The target is a SiaC family regulatory phosphoprotein domain-containing protein from the Bacteroidota/Chlorobiota group, possibly just one domain of it: MEVIKIIGTDDTPSVTLDAQNEIFEISGRSLPEDVAAFYEPILDWLDRYAEEPNEKTVFNFKLVYFNTASSKLILDILLKLEEMHEDDKEILIRWHFPEDDEDMEEAGEEYADIVEVPFEQVSYSLD

The starting design is a 69-residue helical minibinder: SLEEFLEEAKEKLKDIEDEEEKYDIALELFAEADAEMREEGASEEELARLRKIQLGFMRVAMRRIRAQQ

Predicted structure:
């Protein structure tokens, strides 16, 4: 399976999707000018991955910011992972948030309430 | 204003019966509101409040969509 490696900018997240090395991470800031175009290759990759996923997938979100347009695409990602979990694959979502960022913590809590996938929230220090 | 957006959104959505259609249209309205607020110089606090409202909407909307199944 091909590897996605996108280097982030001030307005677009870094993305690494590498099934063989078991790296699944989206990090940084997400406010792309064309949110659908930015996330399309990620969602297409996940559709192909879902045909034969690893027995265990740990998917990491380490976002410091995301806009309202991105929030829908993030949910679309989570729903694809939920489908794999429904097909008896082990899926764990890790939502990382800065320890003093209540807004990002609450965003993770909202997504955890929406999806039926094991969902872990992990705080980290900006020090 | 966020209050003006919320009232306008309610008006645009009131006659839509299909929950998936309502969901899609509402998310477009949230994205448009975010873009407009940024263009008008909204604070990060105001933009964060819009996102919180959207996330809460998504949670309720997904429950309704799944209940229609």

The site includes the target's helical stretches from Thr68 to Glu82 and Asp103 to Ile114, with nearby loop residues such as Tyr65 and Phe66. All structures and outcomes here come from computation, not experiment. Changes are always in the binder, and each mutant is made from the best design so far and compared with it.

The binder's Arg59 forms a salt bridge with the target's Glu110 and lies against Asp113 and Ile114, while its Met62 rests on the target's Leu75, Leu79 and Ile114. Which binds more tightly, the starting design or a mutant with glutamate in place of Arg59 and alanine in place of Met62?

Prediction: The starting design, by far. The mutant has no reliable modelled pose, so its contacts are unknown. Glutamate would probably repel the target's acids, and alanine would leave hydrophobic surface uncovered.

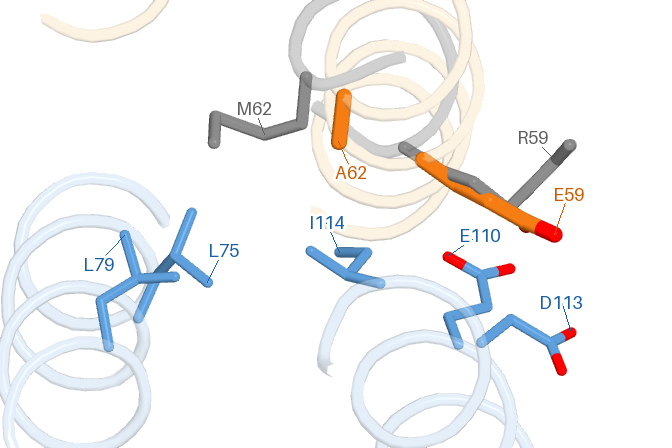
Glutamate 59 and alanine 62 with the target's Leu75, Leu79, Glu110, Asp113 and Ile114; in close-ups, old side chains are gray, new ones orange and target residues blue. These views use one predicted model apiece and draw its polar contacts as dashes; the description keeps to bonds found in a majority of the models.

The binder's Gln54 hydrogen-bonds to the target's Ser71 and Thr68 backbone; Ala61 has no steady contact. Does affinity fall with phenylalanine in place of Gln54 and glutamine in place of Ala61?

Prediction: No, it rises, and both changes are kept. Phe54 lies against the target's Thr68 and Ser71, while Gln61 makes no lasting contact. The surface buried by the ring may outweigh the lost hydrogen bonds.

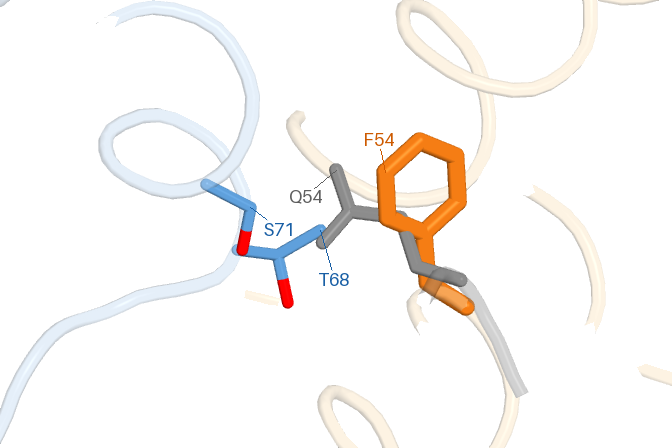
Phenylalanine in place of Gln54, with the target's Thr68 and Ser71.

The binder's Arg51 rests on the target's Phe66 and hydrogen-bonds to its backbone. The binder's Arg66 pairs with the target's Glu82 and bonds to the Ile114 backbone. Good or bad for binding: glutamine in place of Arg51 and lysine in place of Arg66?

Prediction: Bad. Both replacements keep those contacts, and Gln51 adds hydrogen bonds to the target's Thr68 and Ser71, so the contacts do not explain the decline.

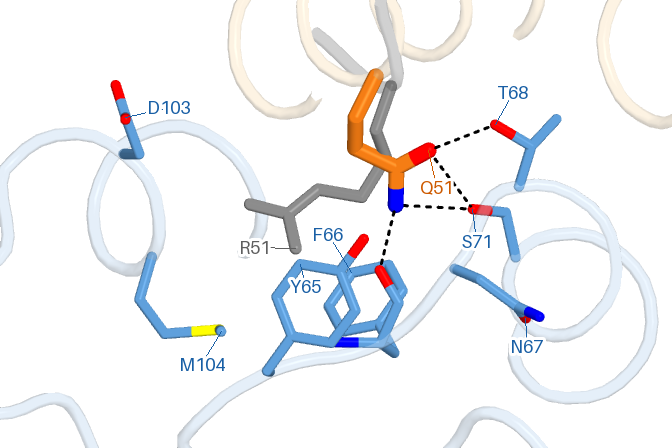
Glutamine in place of Arg51, with target residues including Phe66, Thr68 and Ser71.

The binder's Arg38 touches the target's Leu31, and its Met58 sits against the target's Leu75, Tyr111 and Ile114. Which binds more tightly, the best design so far or a mutant with leucine in place of Arg38 and isoleucine in place of Met58?

Prediction: The best design so far, by a wide margin. Leu38 only grazes the target's Leu31, and Ile58 reaches only Ile114. Shorter, branched side chains may be unable to span these gaps.

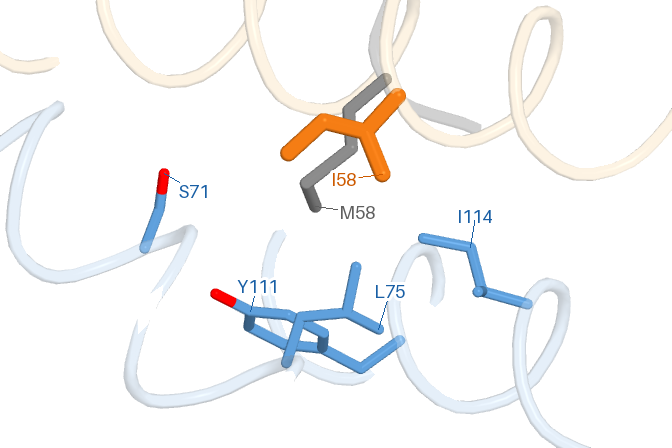
Isoleucine in place of Met58, with the target's Ser71, Leu75, Tyr111 and Ile114.

The binder's Asp34 hydrogen-bonds to the target's Thr68, and its Arg66 holds the target's Glu82 and Ile114 backbone. Is affinity lower with glutamate in place of Asp34 and tyrosine in place of Arg66?

Prediction: Yes, much lower. Glu34 extends its contacts to the target's Tyr65 and Asn67, but Tyr66 merely brushes Leu79 and Glu82. Losing arginine's salt bridge and backbone bond is a plausible cause, though neither change is tested alone.

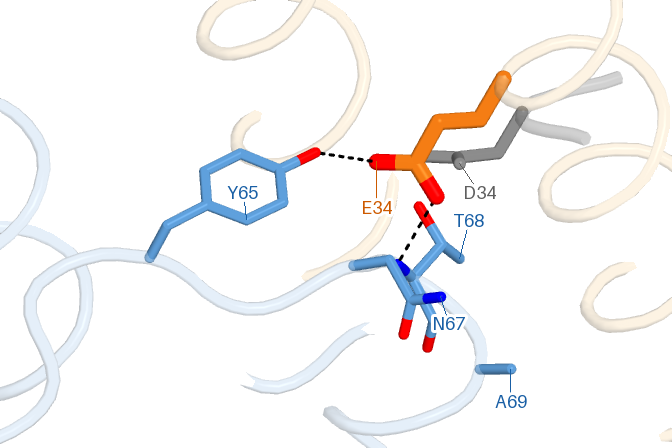
Glutamate in place of Asp34, with the target's Tyr65, Asn67, Thr68 and Ala69.

The binder's Glu44 pairs with the target's Arg29 and touches Tyr65, while its Arg63 pairs with the target's Asp113. Does it help or hurt binding to put arginine in place of Glu44 and lysine in place of Arg63?

Prediction: Neither, and the changes are dropped. Lys63 preserves its salt bridge, while Arg44 only skims the target's Asp101. The pairing with the target's Arg29 seems dispensable.

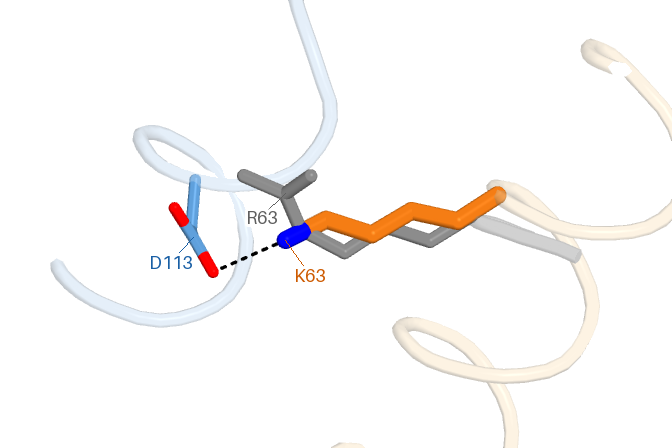
Lysine in place of Arg63, with the target's Asp113.

The binder's Ala31 touches the target's Ala69, and its Met58 meets the target's Leu75, Tyr111 and Ile114. Which is the tighter binder, the best design so far or a mutant with phenylalanine in place of Ala31 and histidine in place of Met58?

Prediction: The best design so far, by a long way. Phe31 adds contact with the target's Lys72. His58 hydrogen-bonds to the target's Ser71 and touches Lys72 and Leu75, but leaves Tyr111 and Ile114. A rigid, polar ring may suit this hydrophobic patch poorly, or Phe31 may crowd the interface.

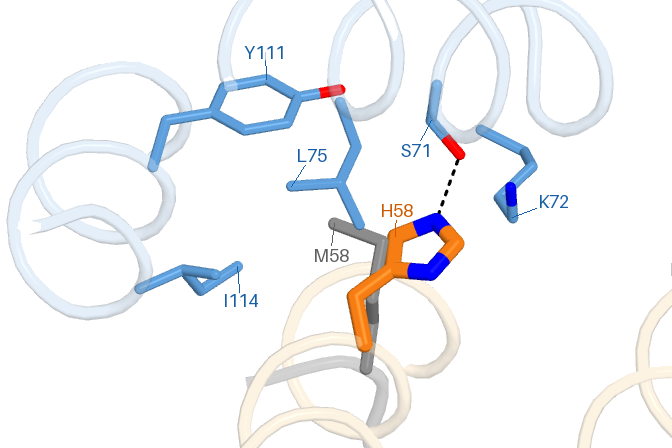
Histidine in place of Met58, with the target's Ser71, Lys72, Leu75, Tyr111 and Ile114.

The binder's Leu27 leans on the target's Lys72, and its Glu44 meets the target's Arg29 and Tyr65. Is affinity lost with valine in place of Leu27 and glutamine in place of Glu44?

Prediction: No, it is gained, and both changes carry forward. Val27 still touches the target's Lys72, while Gln44 loses the salt bridge and only grazes Tyr65. The binder's Phe54 now reaches the target's Lys72, and its Arg51 gains a backbone hydrogen bond with the target's Thr68. The smaller valine may let the helices settle differently, but the contacts give no clear explanation.

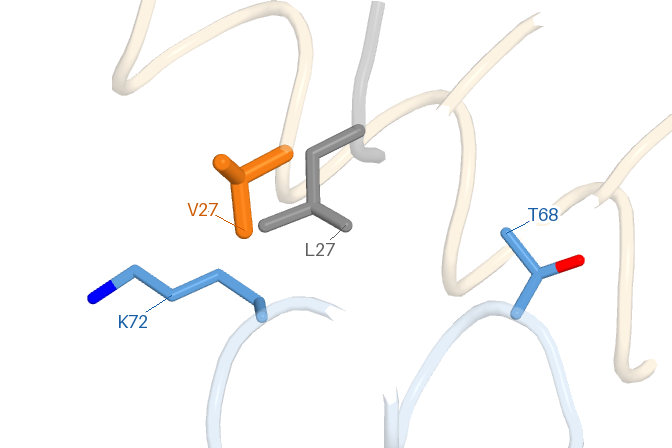
Valine in place of Leu27, with the target's Thr68 and Lys72.

The binder's Arg51 hydrogen-bonds with the target's Phe66 and Thr68, and its Phe54 covers the target's Thr68, Ser71 and Lys72. Good or bad for binding: methionine in place of Arg51 and arginine in place of Phe54?

Prediction: Very bad. Met51 touches the target's Phe66 without those hydrogen bonds. Arg54 bonds to the target's Thr68 backbone and Ser71, much as the original glutamine did, and the binder's Met62 loses the target's Leu75 and Leu79. Polar bonds at 54 again seem a poor substitute for the ring, although Met51 may share the blame.

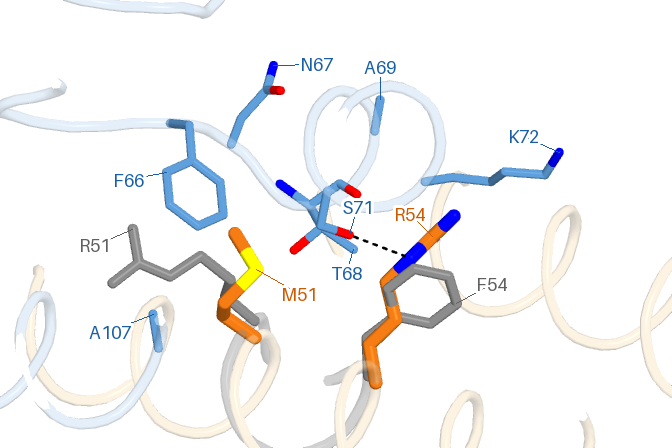
Methionine 51 and arginine 54, with target residues including Phe66, Thr68, Ser71 and Lys72.

The binder's Tyr23 rests on the target's Lys72, and its Ala48 scarcely reaches the target's Asp103. Which binds more tightly, the best design so far or a mutant with phenylalanine in place of Tyr23 and isoleucine in place of Ala48?

Prediction: The mutant, which becomes the best design so far. Phe23 touches the target's Leu75 as well as Lys72, and Ile48 settles against Asp103. Shedding a hydroxyl beside a leucine and filling a gap with a larger side chain could each improve packing.

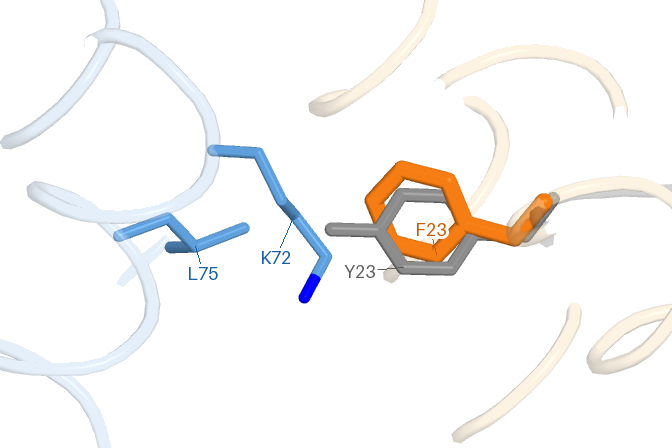
Phenylalanine in place of Tyr23, with the target's Lys72 and Leu75.

The binder's Ile25 has no steady target contact, and its Asp34 lies against the target's Thr68. Does affinity drop with valine in place of Ile25 and alanine in place of Asp34?

Prediction: No, it stays about the same, and neither change is kept. Val25 remains off the interface and Ala34 still touches the target's Thr68, suggesting that this contact needs no acidic group.

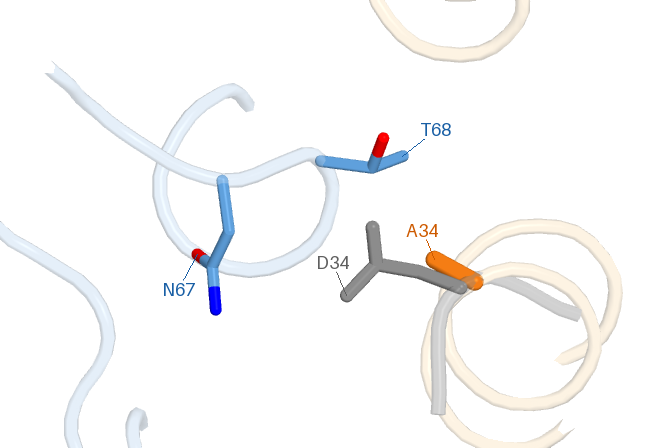
Alanine in place of Asp34, with the target's Asn67 and Thr68.

The binder's Lys22 makes no lasting target contact, while its Ala31 meets the target's Ala69. Is it good or bad for binding to have arginine in place of Lys22 and valine in place of Ala31?

Prediction: Neither, so both are set aside. Arg22 stays clear of the target, and Val31 keeps the contact with the target's Ala69. There appears to be room for a little more bulk, but no reward.

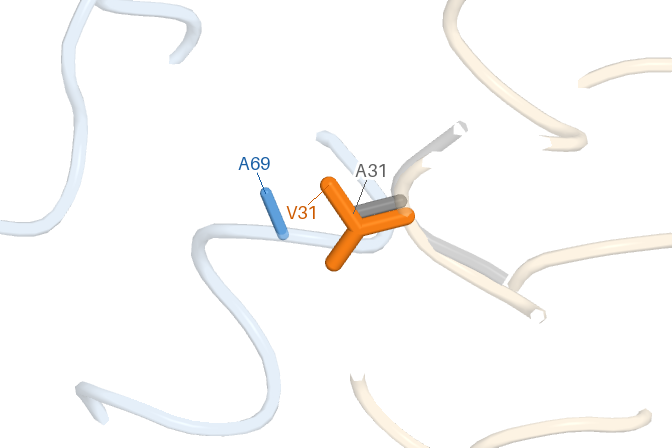
Valine in place of Ala31, with the target's Ala69.

Neither Leu2 nor Ala26 of the binder steadily touches the target. Which binds more tightly, the best design so far or a mutant with isoleucine in place of Leu2 and glycine in place of Ala26?

Prediction: They look equivalent, and the existing design stays. Neither new residue engages the target, which probably explains the tie, even though glycine tends to loosen a helix.

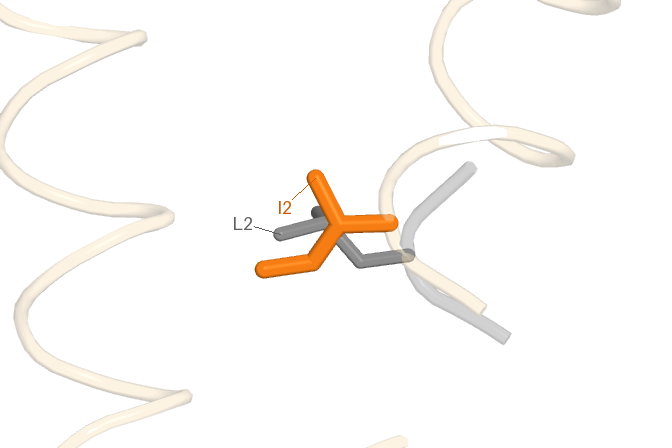
Isoleucine in place of Leu2, with no target residue near enough to draw.

The binder's Met58 now sits among the target's Ser71, Lys72, Leu75 and Tyr111, and its Arg66 still holds the target's Glu82 and Ile114 backbone. Is less affinity retained with tyrosine in place of Met58 and leucine in place of Arg66?

Prediction: Yes, far less. Tyr58 trades the target's Tyr111 for Ile114 and bonds to the Lys72 backbone, while Leu66 has no steady contact. The binder's Phe23 and Phe54 also lose contacts. The bulky ring may displace its neighbors, and leucine cannot form arginine's polar bonds.

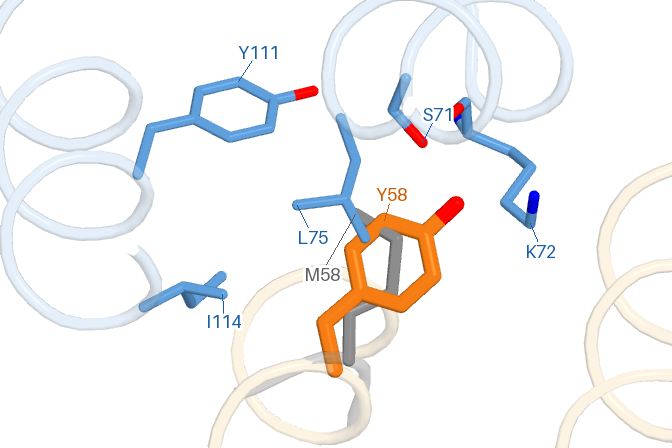
Tyrosine in place of Met58, with the target's Ser71, Lys72, Leu75, Tyr111 and Ile114.

The binder's Glu28 and Glu39 have no steady target contacts. Good or bad for binding: arginine in place of each?

Prediction: Neither, and the glutamates stay. The arginines find no lasting partners, so positive charge at these spots seems to offer little, even against an acidic target.

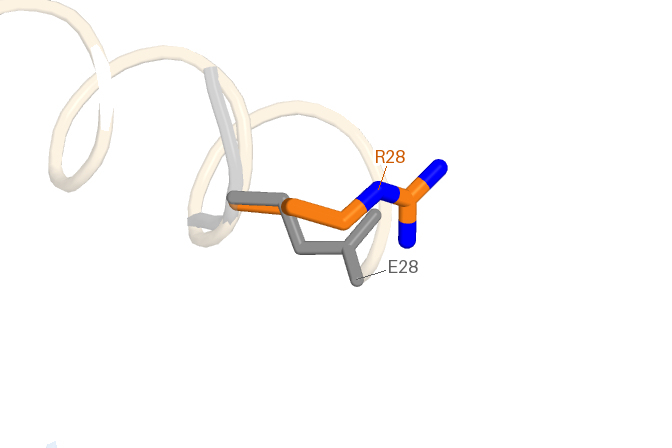
Arginine in place of Glu28, with no target residue close enough to show.

The binder's Glu3 lies off the interface, and its Asp34 touches the target's Thr68. Which holds the target more tightly, the best design so far or a mutant with proline in place of Glu3 and alanine in place of Asp34?

Prediction: They are about level, so nothing is carried forward. Ala34 again keeps its contact with the target's Thr68. Pro3 makes no steady contact and sits in a helix's first turn, where proline is often tolerated.

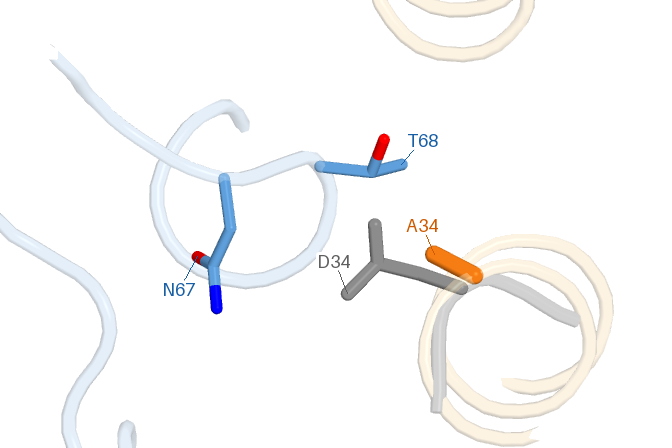
Alanine in place of Asp34, beside the target's Asn67 and Thr68.

The binder's Phe54 covers the target's Thr68 and Ser71, and its Leu55 nestles against the target's Ala107, Glu110 and Tyr111. Does affinity decrease with tyrosine in place of Phe54 and phenylalanine in place of Leu55?

Prediction: Yes, it decreases. Tyr54 additionally reaches the target's Lys72, and Phe55 its Phe66, but the binder's Ala31, Asp34 and Lys52 lose packing contacts. Extra bulk at the center may prop the surfaces apart.

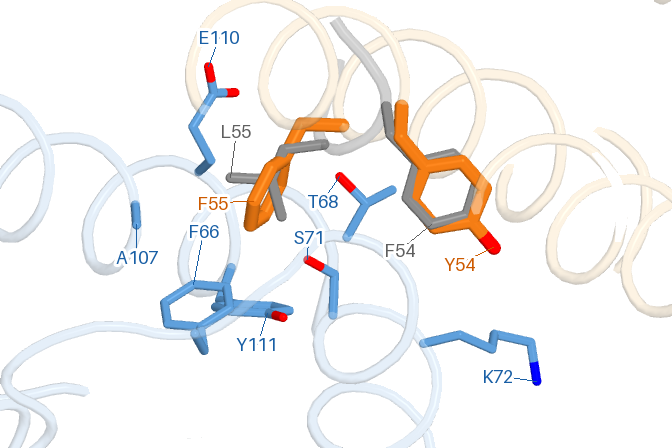
Tyrosine 54 and phenylalanine 55, with the target's Phe66, Thr68, Ser71, Lys72, Ala107, Glu110 and Tyr111.

The binder's Glu17, in a loop, and Ile25, in its second helix, make no steady target contact. Is binding helped or harmed by proline in place of Glu17 and valine in place of Ile25?

Prediction: Neither, and the changes are not adopted. Both new residues remain off the interface, and the loop apparently accommodates proline.

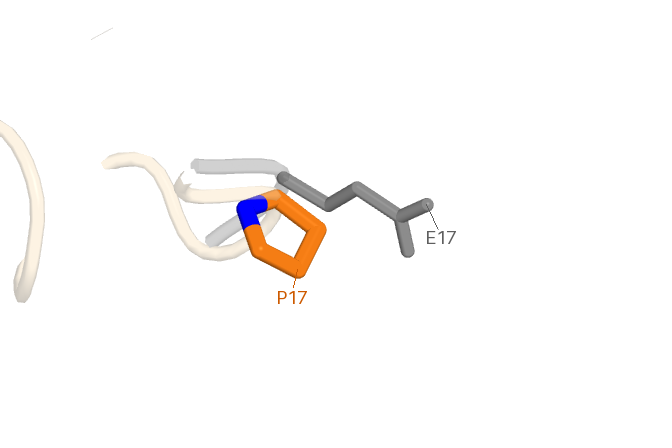
Proline in place of Glu17, with no target residue within drawing range.

The binder's Ala31 touches the target's Ala69, and its Leu50 only grazes the target's Thr68. Which binds more tightly, the best design so far or a mutant with valine in place of Ala31 and isoleucine in place of Leu50?

Prediction: Neither has a clear edge, so the existing design stands. Val31 and Ile50 repeat the old contacts, suggesting that these similar nonpolar side chains add no useful packing.

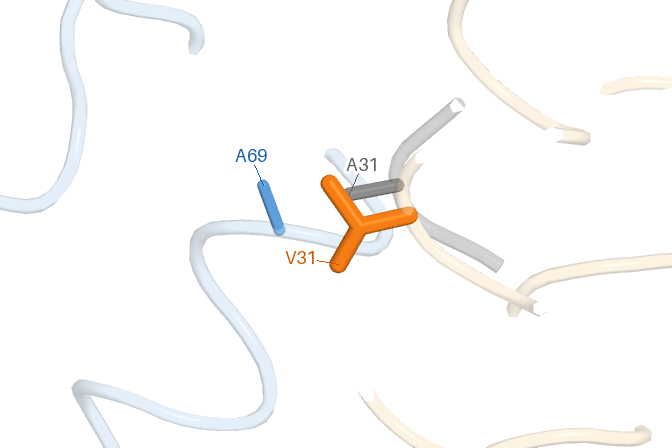
Valine in place of Ala31, beside the target's Ala69.

The best design overall carries Phe23, Val27, Gln44, Ile48, Phe54 and Gln61. It has a confidently modelled interface and is predicted to bind far better than the starting design: SLEEFLEEAKEKLKDIEDEEEKFDIAVELFAEADAEMREEGASQEELIRLRKIFLGFMRVQMRRIRAQQ

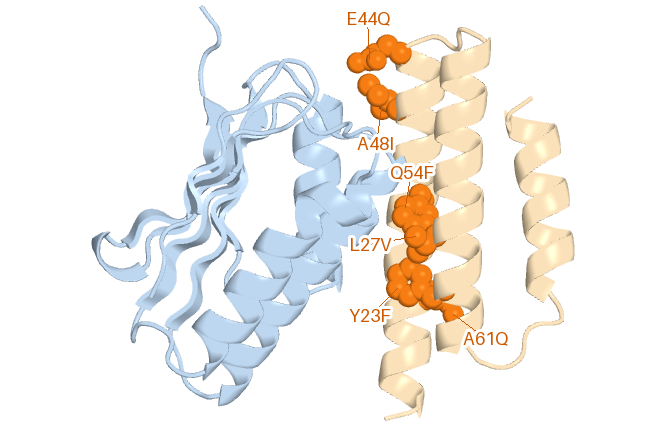
The whole final complex, with the target pale blue, the binder pale orange and side chains that differ from the start as orange spheres.

What does this target want from a binder? Changes came in pairs, so individual roles are inferred, but the predictions favor a nonpolar center on the binder's third helix. That means phenylalanine at 54 over the target's Thr68 and Ser71, leucine at 55 against Ala107 and Tyr111, and flexible methionines at 58 and 62 around Leu75. Around it, they favor the binder's Phe23 and Val27 by the target's Lys72, Ile48 by its Asp103 and neutral Gln44 by its Tyr65.

They also favor keeping arginine at binder position 51 for the target's Phe66 backbone, at 59 for Glu110, and at 66 for Glu82 and the Ile114 backbone. Binder positions 31 and 34 accept valine and alanine respectively, and changes confined to positions off the interface have little predicted effect. The changes to avoid are those found in mutants predicted to bind less well: an acid at 59, alanine at 62, branched or ringed side chains at 58, arginine at 54, larger rings at 54 and 55 together, and replacements for Arg51 or Arg66.